Reading a Binder Design Run Against a Curlin Repeat Protein

The target is a curlin associated repeat-containing protein from Sphingomonas, and the sequence below may be one domain of it. Curlin repeats are best known from curli, the amyloid fibres that some bacteria build on their surface. The binder is a minibinder of 64 residues. Every structure and every verdict on binding here is computed; none of it is measured in a lab.

Target sequence: MTGPASLLLLIVGQVAAPAPSSAQQSVQIDQVGDAAVTATHRGGSRGAVRIDQDGDRNMADVAQMIAPPAYRPDDTAEASVAIYQRGSGNAASVRQFGMQGLMNEAILSQDGSGNIMRLEQSGAGNRAELEQTGDGNAMDARQIGDGNVLRWAQTGSGLPDLGITQTGGQTMAISQTGPGR

Starting design: MEIRIEDEKGELARILLEDSDLSVYIYEDGDYIIIEIKNSKGEVIVKISMKGKLDKVKIEIKKD

Predicted complex (target, then binder):
């Protein structure tokens, strides 16, 4: 059944202005089906991106941008993103604006159809774990400052859209569960 | 602290925060319900927005 389609275009974007130090982005992509990926990294610090897509028309867009350079001769990652998408038409967007010394971390999981995730992390030590199961759901989250922790799970279809902004280093958990119990 | 949002069909969202010394302010802004959570200094540390009207939902707040 599944032939070597090889006609699919995998796009991995890097904006190259090489820093005088050894800045590095690690990108790992596992993809089955017709999907699109964009990952960009700017700045002088380390970033890690892992994207696993299974299905059609899934899109993952990751940008890791660091505040003006603080050169660091170490192996500590300052930003990481893991995106897992299963099904069709799911979209995930992560923007990380890092600060020195503390890693921002994002783990995003979509299982179903037509789900949308939007996450921005600006600062240091922020962690987000976002999960959608079902169809037509949306998440919009911003973590600004340091030490914000968010776990957010949606299970259902067409759940109410929430917009979340954290600024005070709080740990939050959000659950939304809809029809089809 | 826990915030629960419900309508006639049941629970729409459950929001948990670990701190207990927080103030909650709820209002409408255009087509949106806004929930602002402030620390003891009066700073907004969490803002939640949801499309809808306050007379169509029940919002419950539980503190320790």
């Amino acid at each position: 059944m599944t032939g070597p389609a090889s006609l699919l275009l995998l796009i991995v974007g890097q904006v190259a202005a090489p820093a005088p130090s050894s800045a590095q982005q690690s990108v790992q992509i596992d993809q089955v089906g017709d999907a699109a990926v964009t990952a960009t990294h700017r700045g002088g610090s380390r970033g890690a991106v892992r994207i696993d897509q299974d299905g059609d028309r899934n899109m993952a867009d990751v940008a890791q941008m660091i505040a003006p350079p603080a050169y660091r001769p170490d192996d500590t990652a300052e930003a990481s993103v893991a995106i897992y998408q299963r099904g069709s038409g799911n979209a995930a967007s992560v923007r990380q604006f890092g600060m020195q010394g503390l890693m921002n971390e994002a783990i995003l999981s979509q299982d179903g159809s037509g789900n949308i995730m939007r996450l921005e992390q600006s600062g240091a030590g922020n962690r987000a774990e976002l999960e959608q199961t079902g169809d037509g759901n949306a998440m919009d989250a911003r973590q600004i400052g340091d030490g914000n922790v968010l776990r957010w799970a949606q299970t259902g279809s067409g759940l109410p859209d929430l917009g979340i902004t954290q600024t005070g280093g709080q740990t939050m958990a959000i659950s939304q569960t809809g029809p089809g119990r | 602290m826990e915030i629960r949002i419900e309508d006639e069909k049941g629970e729409l969202a459950r929001i948990l925060l670990e701190d207990s010394d927080l103030s909650v302010y709820i209002y409408e802004d255009g087509d949106y319900i806004i929930i602002e959570i402030k620390n003891s200094k009066g700073e907004v540390i969490v803002k939640i927005s949801m499309k809808g009207k306050l007379d169509k939902v029940k919002i419950e707040i539980k503190k320790d």

The target site centres on two strands, L162 to Q166 and T171 to T177, with the loop T167 to Q170 between them. Around them lie D140, P160, D161, G180 and R181. It is a mixed surface: greasy side chains such as L162, I164, M172 and I174 sit among polar threonines, serines and glutamines, with an acid at D140 and a base at R181. The starting design has no confidently modelled position on the target, so the early rounds offer few contacts to reason from. Each round tests its substitutions on the running best, which changes only when a prediction improves on it.

1. Could you give a verdict on L12Q + A13M, both in the binder's strand 2: a help, a hindrance, or neither for binding the target? Prediction: neither, really. The pair ranks about level with the starting design, which stays the running best. L12Q trades a greasy side chain for a polar one, while A13M trades a small side chain for a long greasy one. Neither version has a confident pose, so no contact explains the tie, and opposite effects could be cancelling out.

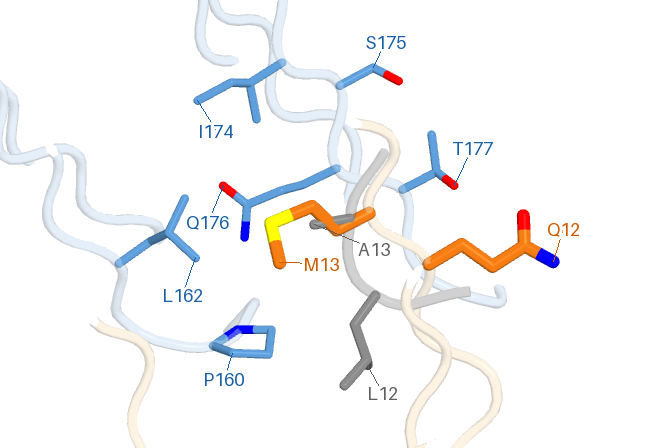
Old side chains are gray, new ones orange and target residues blue in this close-up of L12Q + A13M, with P160, L162 and I174 to T177 drawn. Dashes in these pictures mark polar contacts in a single prediction; the discussion ignores those that don't recur across predictions.

2. Is the K47P + S49A variant, changed twice in the binder's strand 5, a stronger or weaker binder than the running best? Prediction: weaker. The starting design is kept. The contacts are unresolved before and after, but proline has no backbone N-H to give to a hydrogen bond, so K47P probably disturbs the strand. S49A also removes a small polar group, and the round can't separate the two.

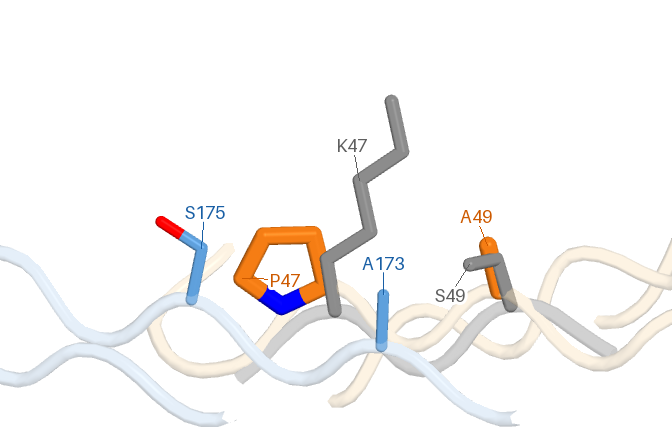
Close-up of K47P + S49A, with the old binder laid onto the new pose and target residues A173 and S175 drawn.

3. Up, down, or flat: binding after A13N + M50P, one substitution in strand 2 and one in strand 5? Prediction: down. The running best is still the starting design. With no confident pose on either side, the reasoning again has to come from general chemistry: proline at position 50 likely costs strand 5 a backbone hydrogen bond. Asparagine at position 13 brings a polar side chain in place of a small, greasy one, and may share the blame.

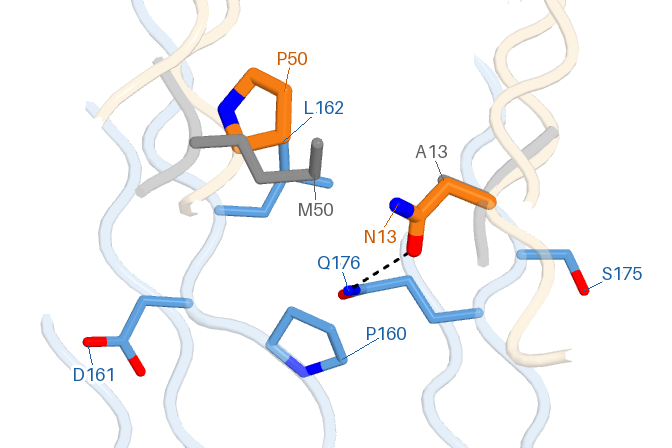
Close-up of A13N + M50P, with target residues P160, D161, L162, S175 and Q176 drawn.

4. Does R14L + S49A, again split between strands 2 and 5, leave the target bound more firmly than the running best does? Prediction: no, less firmly. The starting design carries on. R14L removes a positive charge and S49A a hydroxyl, so the binder loses polar character at both places. That may matter, but no reliable contacts show how, and the loss belongs to the pair.

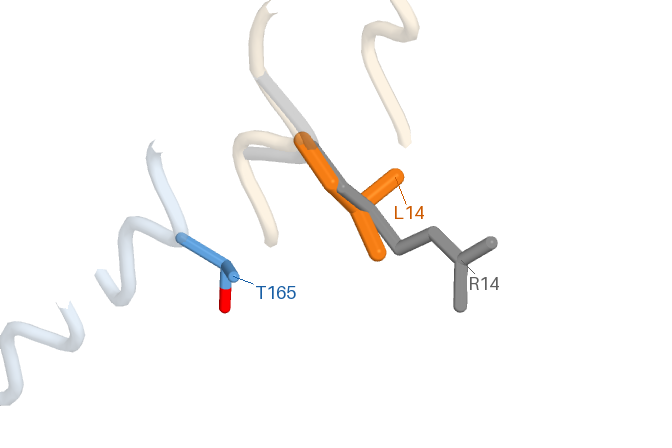
Close-up of R14L from the R14L + S49A round, with the old binder laid onto the new pose and target residue T165 drawn.

5. What is the verdict on L17T, a single substitution in strand 2: a help, a hindrance, or neither? Prediction: a hindrance. The running best doesn't change. Threonine is smaller and more polar than leucine. This time the drop belongs to one substitution, but without a confident pose the contacts don't say why it happens.

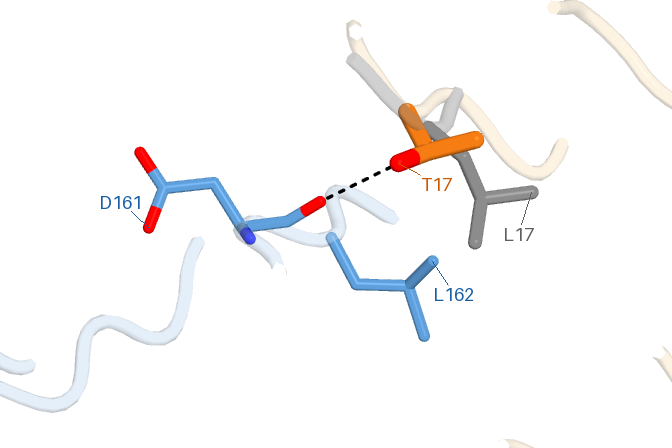
Close-up of L17T, with the old binder laid onto the new pose and target residues D161 and L162 drawn.

6. Is the I45Y variant, altered in strand 5, a stronger or weaker binder than the running best? Prediction: weaker. The starting design remains in place. The substitution swaps a compact greasy side chain for a large aromatic one carrying a hydroxyl. Neither version is confidently placed on the target, so the cause stays open.

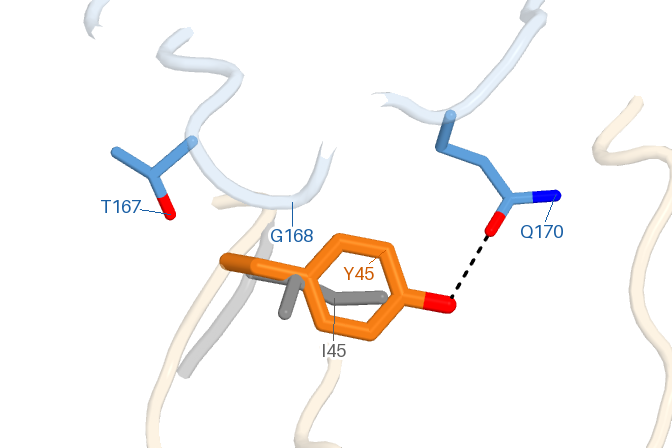
Close-up of I45Y, with target residues T167, G168 and Q170 drawn.

7. Up, down, or flat: binding after E11R + L12F, at the end of a loop and the start of strand 2? Prediction: flat. The starting design is still the one to beat, although this variant does show contacts. The side chain of R11 hydrogen-bonds to the backbone of G158 and lies against L159, P160 and P179, while F12 pairs backbone to backbone with T177. The old residues have no confident contacts to compare, so why these bring no predicted gain is unclear.

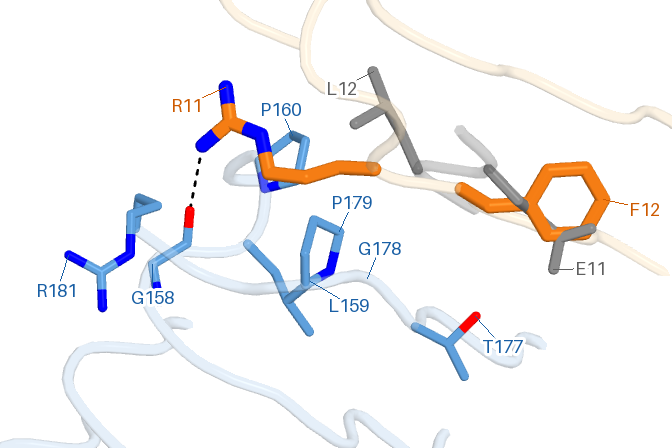
Close-up of E11R + L12F, with the old binder laid onto the new pose and target residues including G158, P160, T177 and P179 drawn.

8. Does I45Q + S49R, both in strand 5, leave the target bound more firmly than the running best does? Prediction: yes, more firmly, and by a wide margin. This pair becomes the running best. Where the old residues have no confident contacts, Q45 now pairs through its backbone with T167 and G168, rests against G168 and Q170, and hydrogen-bonds to Q170. R49 pairs through its backbone with G163. Glutamine offers Q170 a polar partner that isoleucine can't, which may be part of the gain, though the two substitutions share the credit.

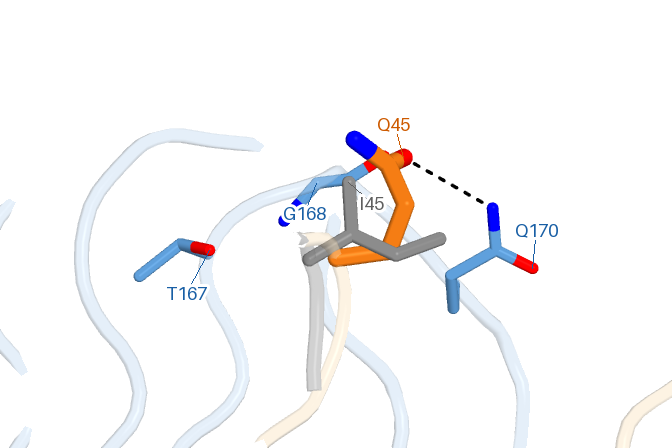
Close-up of I45Q from the I45Q + S49R round, with target residues T167, G168 and Q170 drawn.

9. What is the verdict on G52Y, in the loop after strand 5: a help, a hindrance, or neither? Prediction: a help. The substitution is carried forward into the running best. Yet neither G52 nor Y52 holds a steady contact with the target here, and A13 even loses its contact with Q176. The contacts don't account for the improvement.

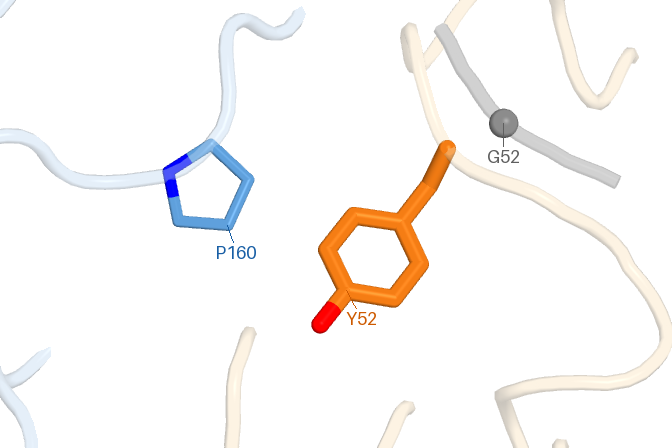
Close-up of G52Y, with target residue P160 drawn.

10. Is the R14Q + L22Y variant, changed in strand 2 and in a loop, a stronger or weaker binder than the running best? Prediction: weaker, by a wide margin. The running best keeps R14 and L22. Before the change, R14 pairs backbone to backbone with S175, and L22 makes only slight contact with Q170. Afterwards the confident pose is gone altogether. Q14 drops a positive charge and Y22 adds bulk, but the round can't say which does the harm.

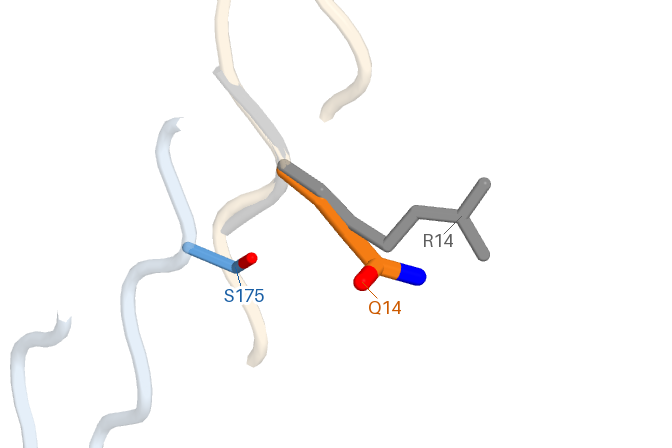
Close-up of R14Q from the R14Q + L22Y round, with target residue S175 drawn.

11. Up, down, or flat: binding after L17F, back in strand 2? Prediction: flat. L17 stays in the running best. Leucine lies against Q170 and M172; phenylalanine keeps M172 and gives up Q170. Both are greasy side chains that can pack on methionine, which may be why little changes.

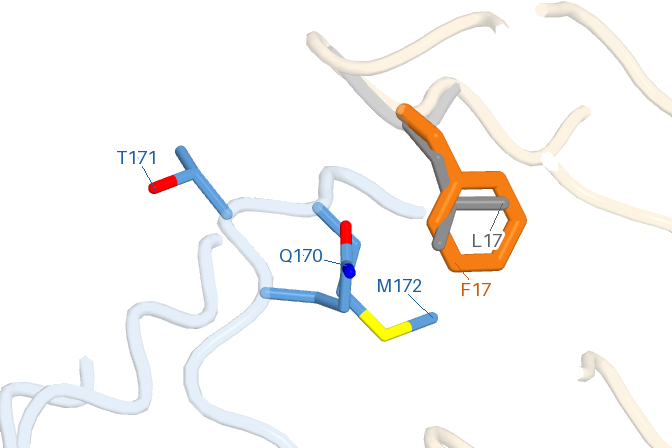
Close-up of L17F, with target residues Q170, T171 and M172 drawn.

12. Does L17T + M50L, one substitution in each of strands 2 and 5, leave the target bound more firmly than the running best does? Prediction: yes, more firmly. Both are carried forward. T17 keeps M172 but loses Q170, while L50 holds L162 as M50 did and adds P160. Elsewhere, K9 reaches R181, L16 reaches A173 and V46 reaches I164. The wider greasy contact is a likely contributor, but the round doesn't divide the credit.

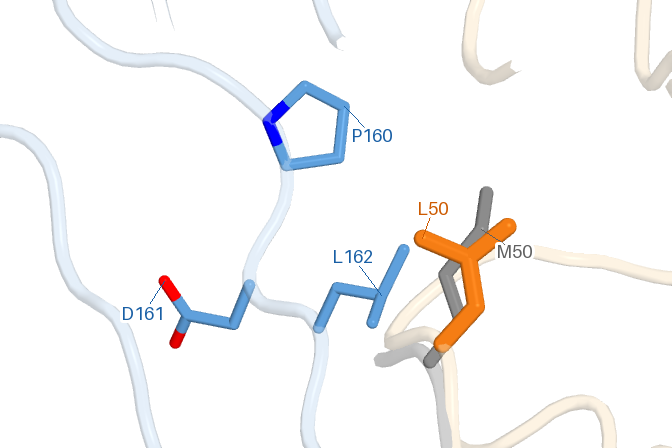
Close-up of M50L from the L17T + M50L round, with target residues P160, D161 and L162 drawn.

13. What is the verdict on L16E + R49S, in strands 2 and 5: a help, a hindrance, or neither? Prediction: a hindrance. The running best keeps L16 and R49. Both positions hold their backbone pairing, with A173 and G163. What goes is L16's packing on A173, along with R49's salt bridge to D140 and its packing on G163. Serine has no charge to offer D140, a probable part of the cost, though L16E may add to it.

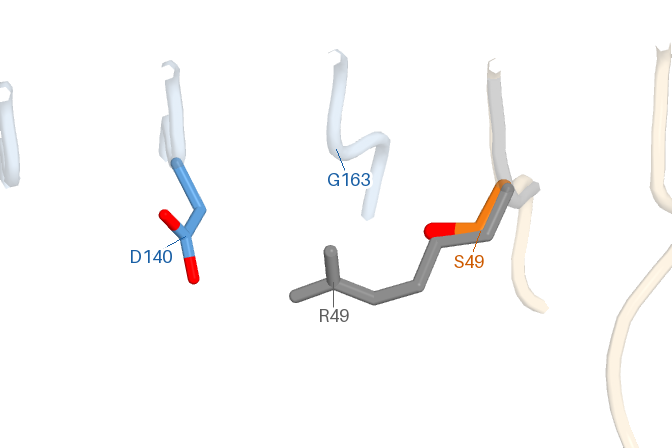
Close-up of R49S from the L16E + R49S round, with target residues D140 and G163 drawn.

14. Is the E18L variant, in the loop after strand 2, a stronger or weaker binder than the running best? Prediction: neither, about on par with it. E18 stays. Glutamate and leucine both pair through the backbone with T171 and lie against it, so the contacts match the tie. The charge at this position seems to matter little.

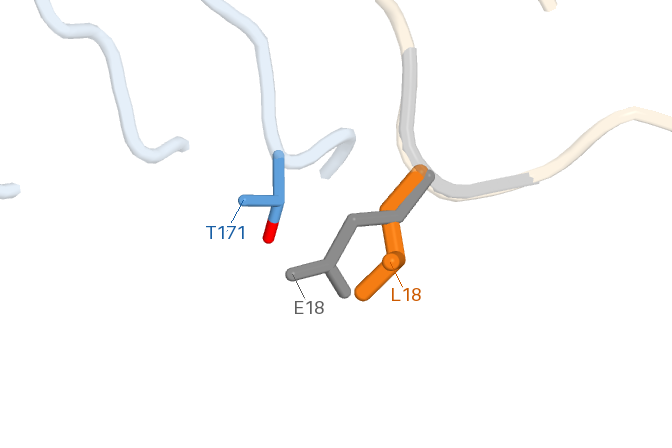
Close-up of E18L, with target residue T171 drawn.

15. Up, down, or flat: binding after T17L, which puts leucine back at position 17? Prediction: down. T17 stays in the running best. Leucine regains Q170 and keeps M172, but L16 loses A173 and L22 loses Q170. The larger side chain may disturb its neighbours' packing, though the contacts only suggest this.

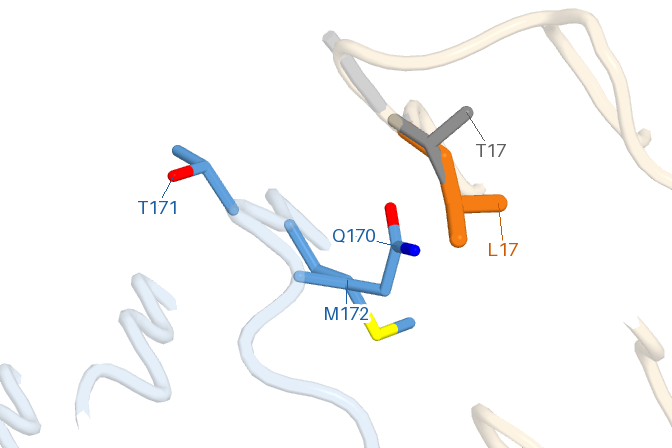
Close-up of T17L, with target residues Q170, T171 and M172 drawn.

The overall best is therefore the design from round 12, which carries I45Q, S49R, G52Y, L17T and M50L. It is predicted to bind far better than the starting design, in a confident pose.

Final design: MEIRIEDEKGELARILTEDSDLSVYIYEDGDYIIIEIKNSKGEVQVKIRLKYKLDKVKIEIKKD

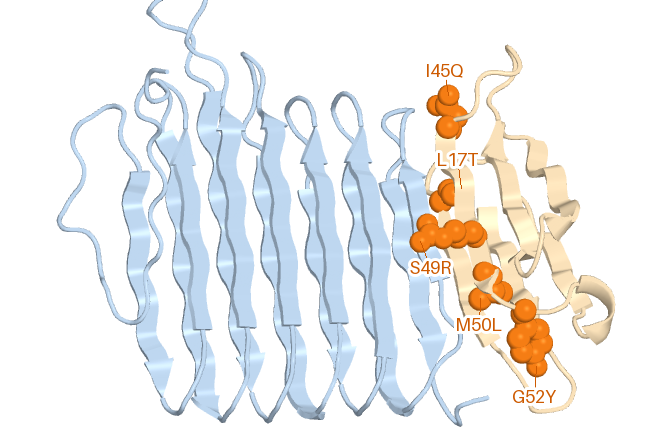
The whole final complex, with the target in pale blue, the binder in pale orange and the side chains that differ from the start as orange spheres.

What does this target want from a binder? The predictions favor two strands whose backbones pair with the target's own. In strand 2 and just after it, R14, L16 and E18 pair with S175, A173 and T171. In strand 5, Q45, K47, R49 and K51 pair with T167 and G168, T165, G163 and D161. Proline looks risky in strand 5, though both rounds that try it include a second substitution.

Between those pairings, the greasy patches call for greasy side chains: I15 on I174, L16 on A173, V46 and I48 on I164, and L50 on P160 and L162. Position 17 depends on its surroundings. Threonine is predicted to hurt the starting design, yet it beats leucine once the rest of the final design is in place.

The polar spots call for matched partners. Glutamine at 45 suits Q170, and arginine at 49 suits the acid D140, although neither is tested alone. D7 forms a salt bridge with R181, and Y52, a gain on its own, lies against R181 in the final model. Position 18 tolerates either glutamate or leucine. The predictions advise against changing 14 and 22 together, or stripping the greasy side chain from 16 and the charge from 49 at once.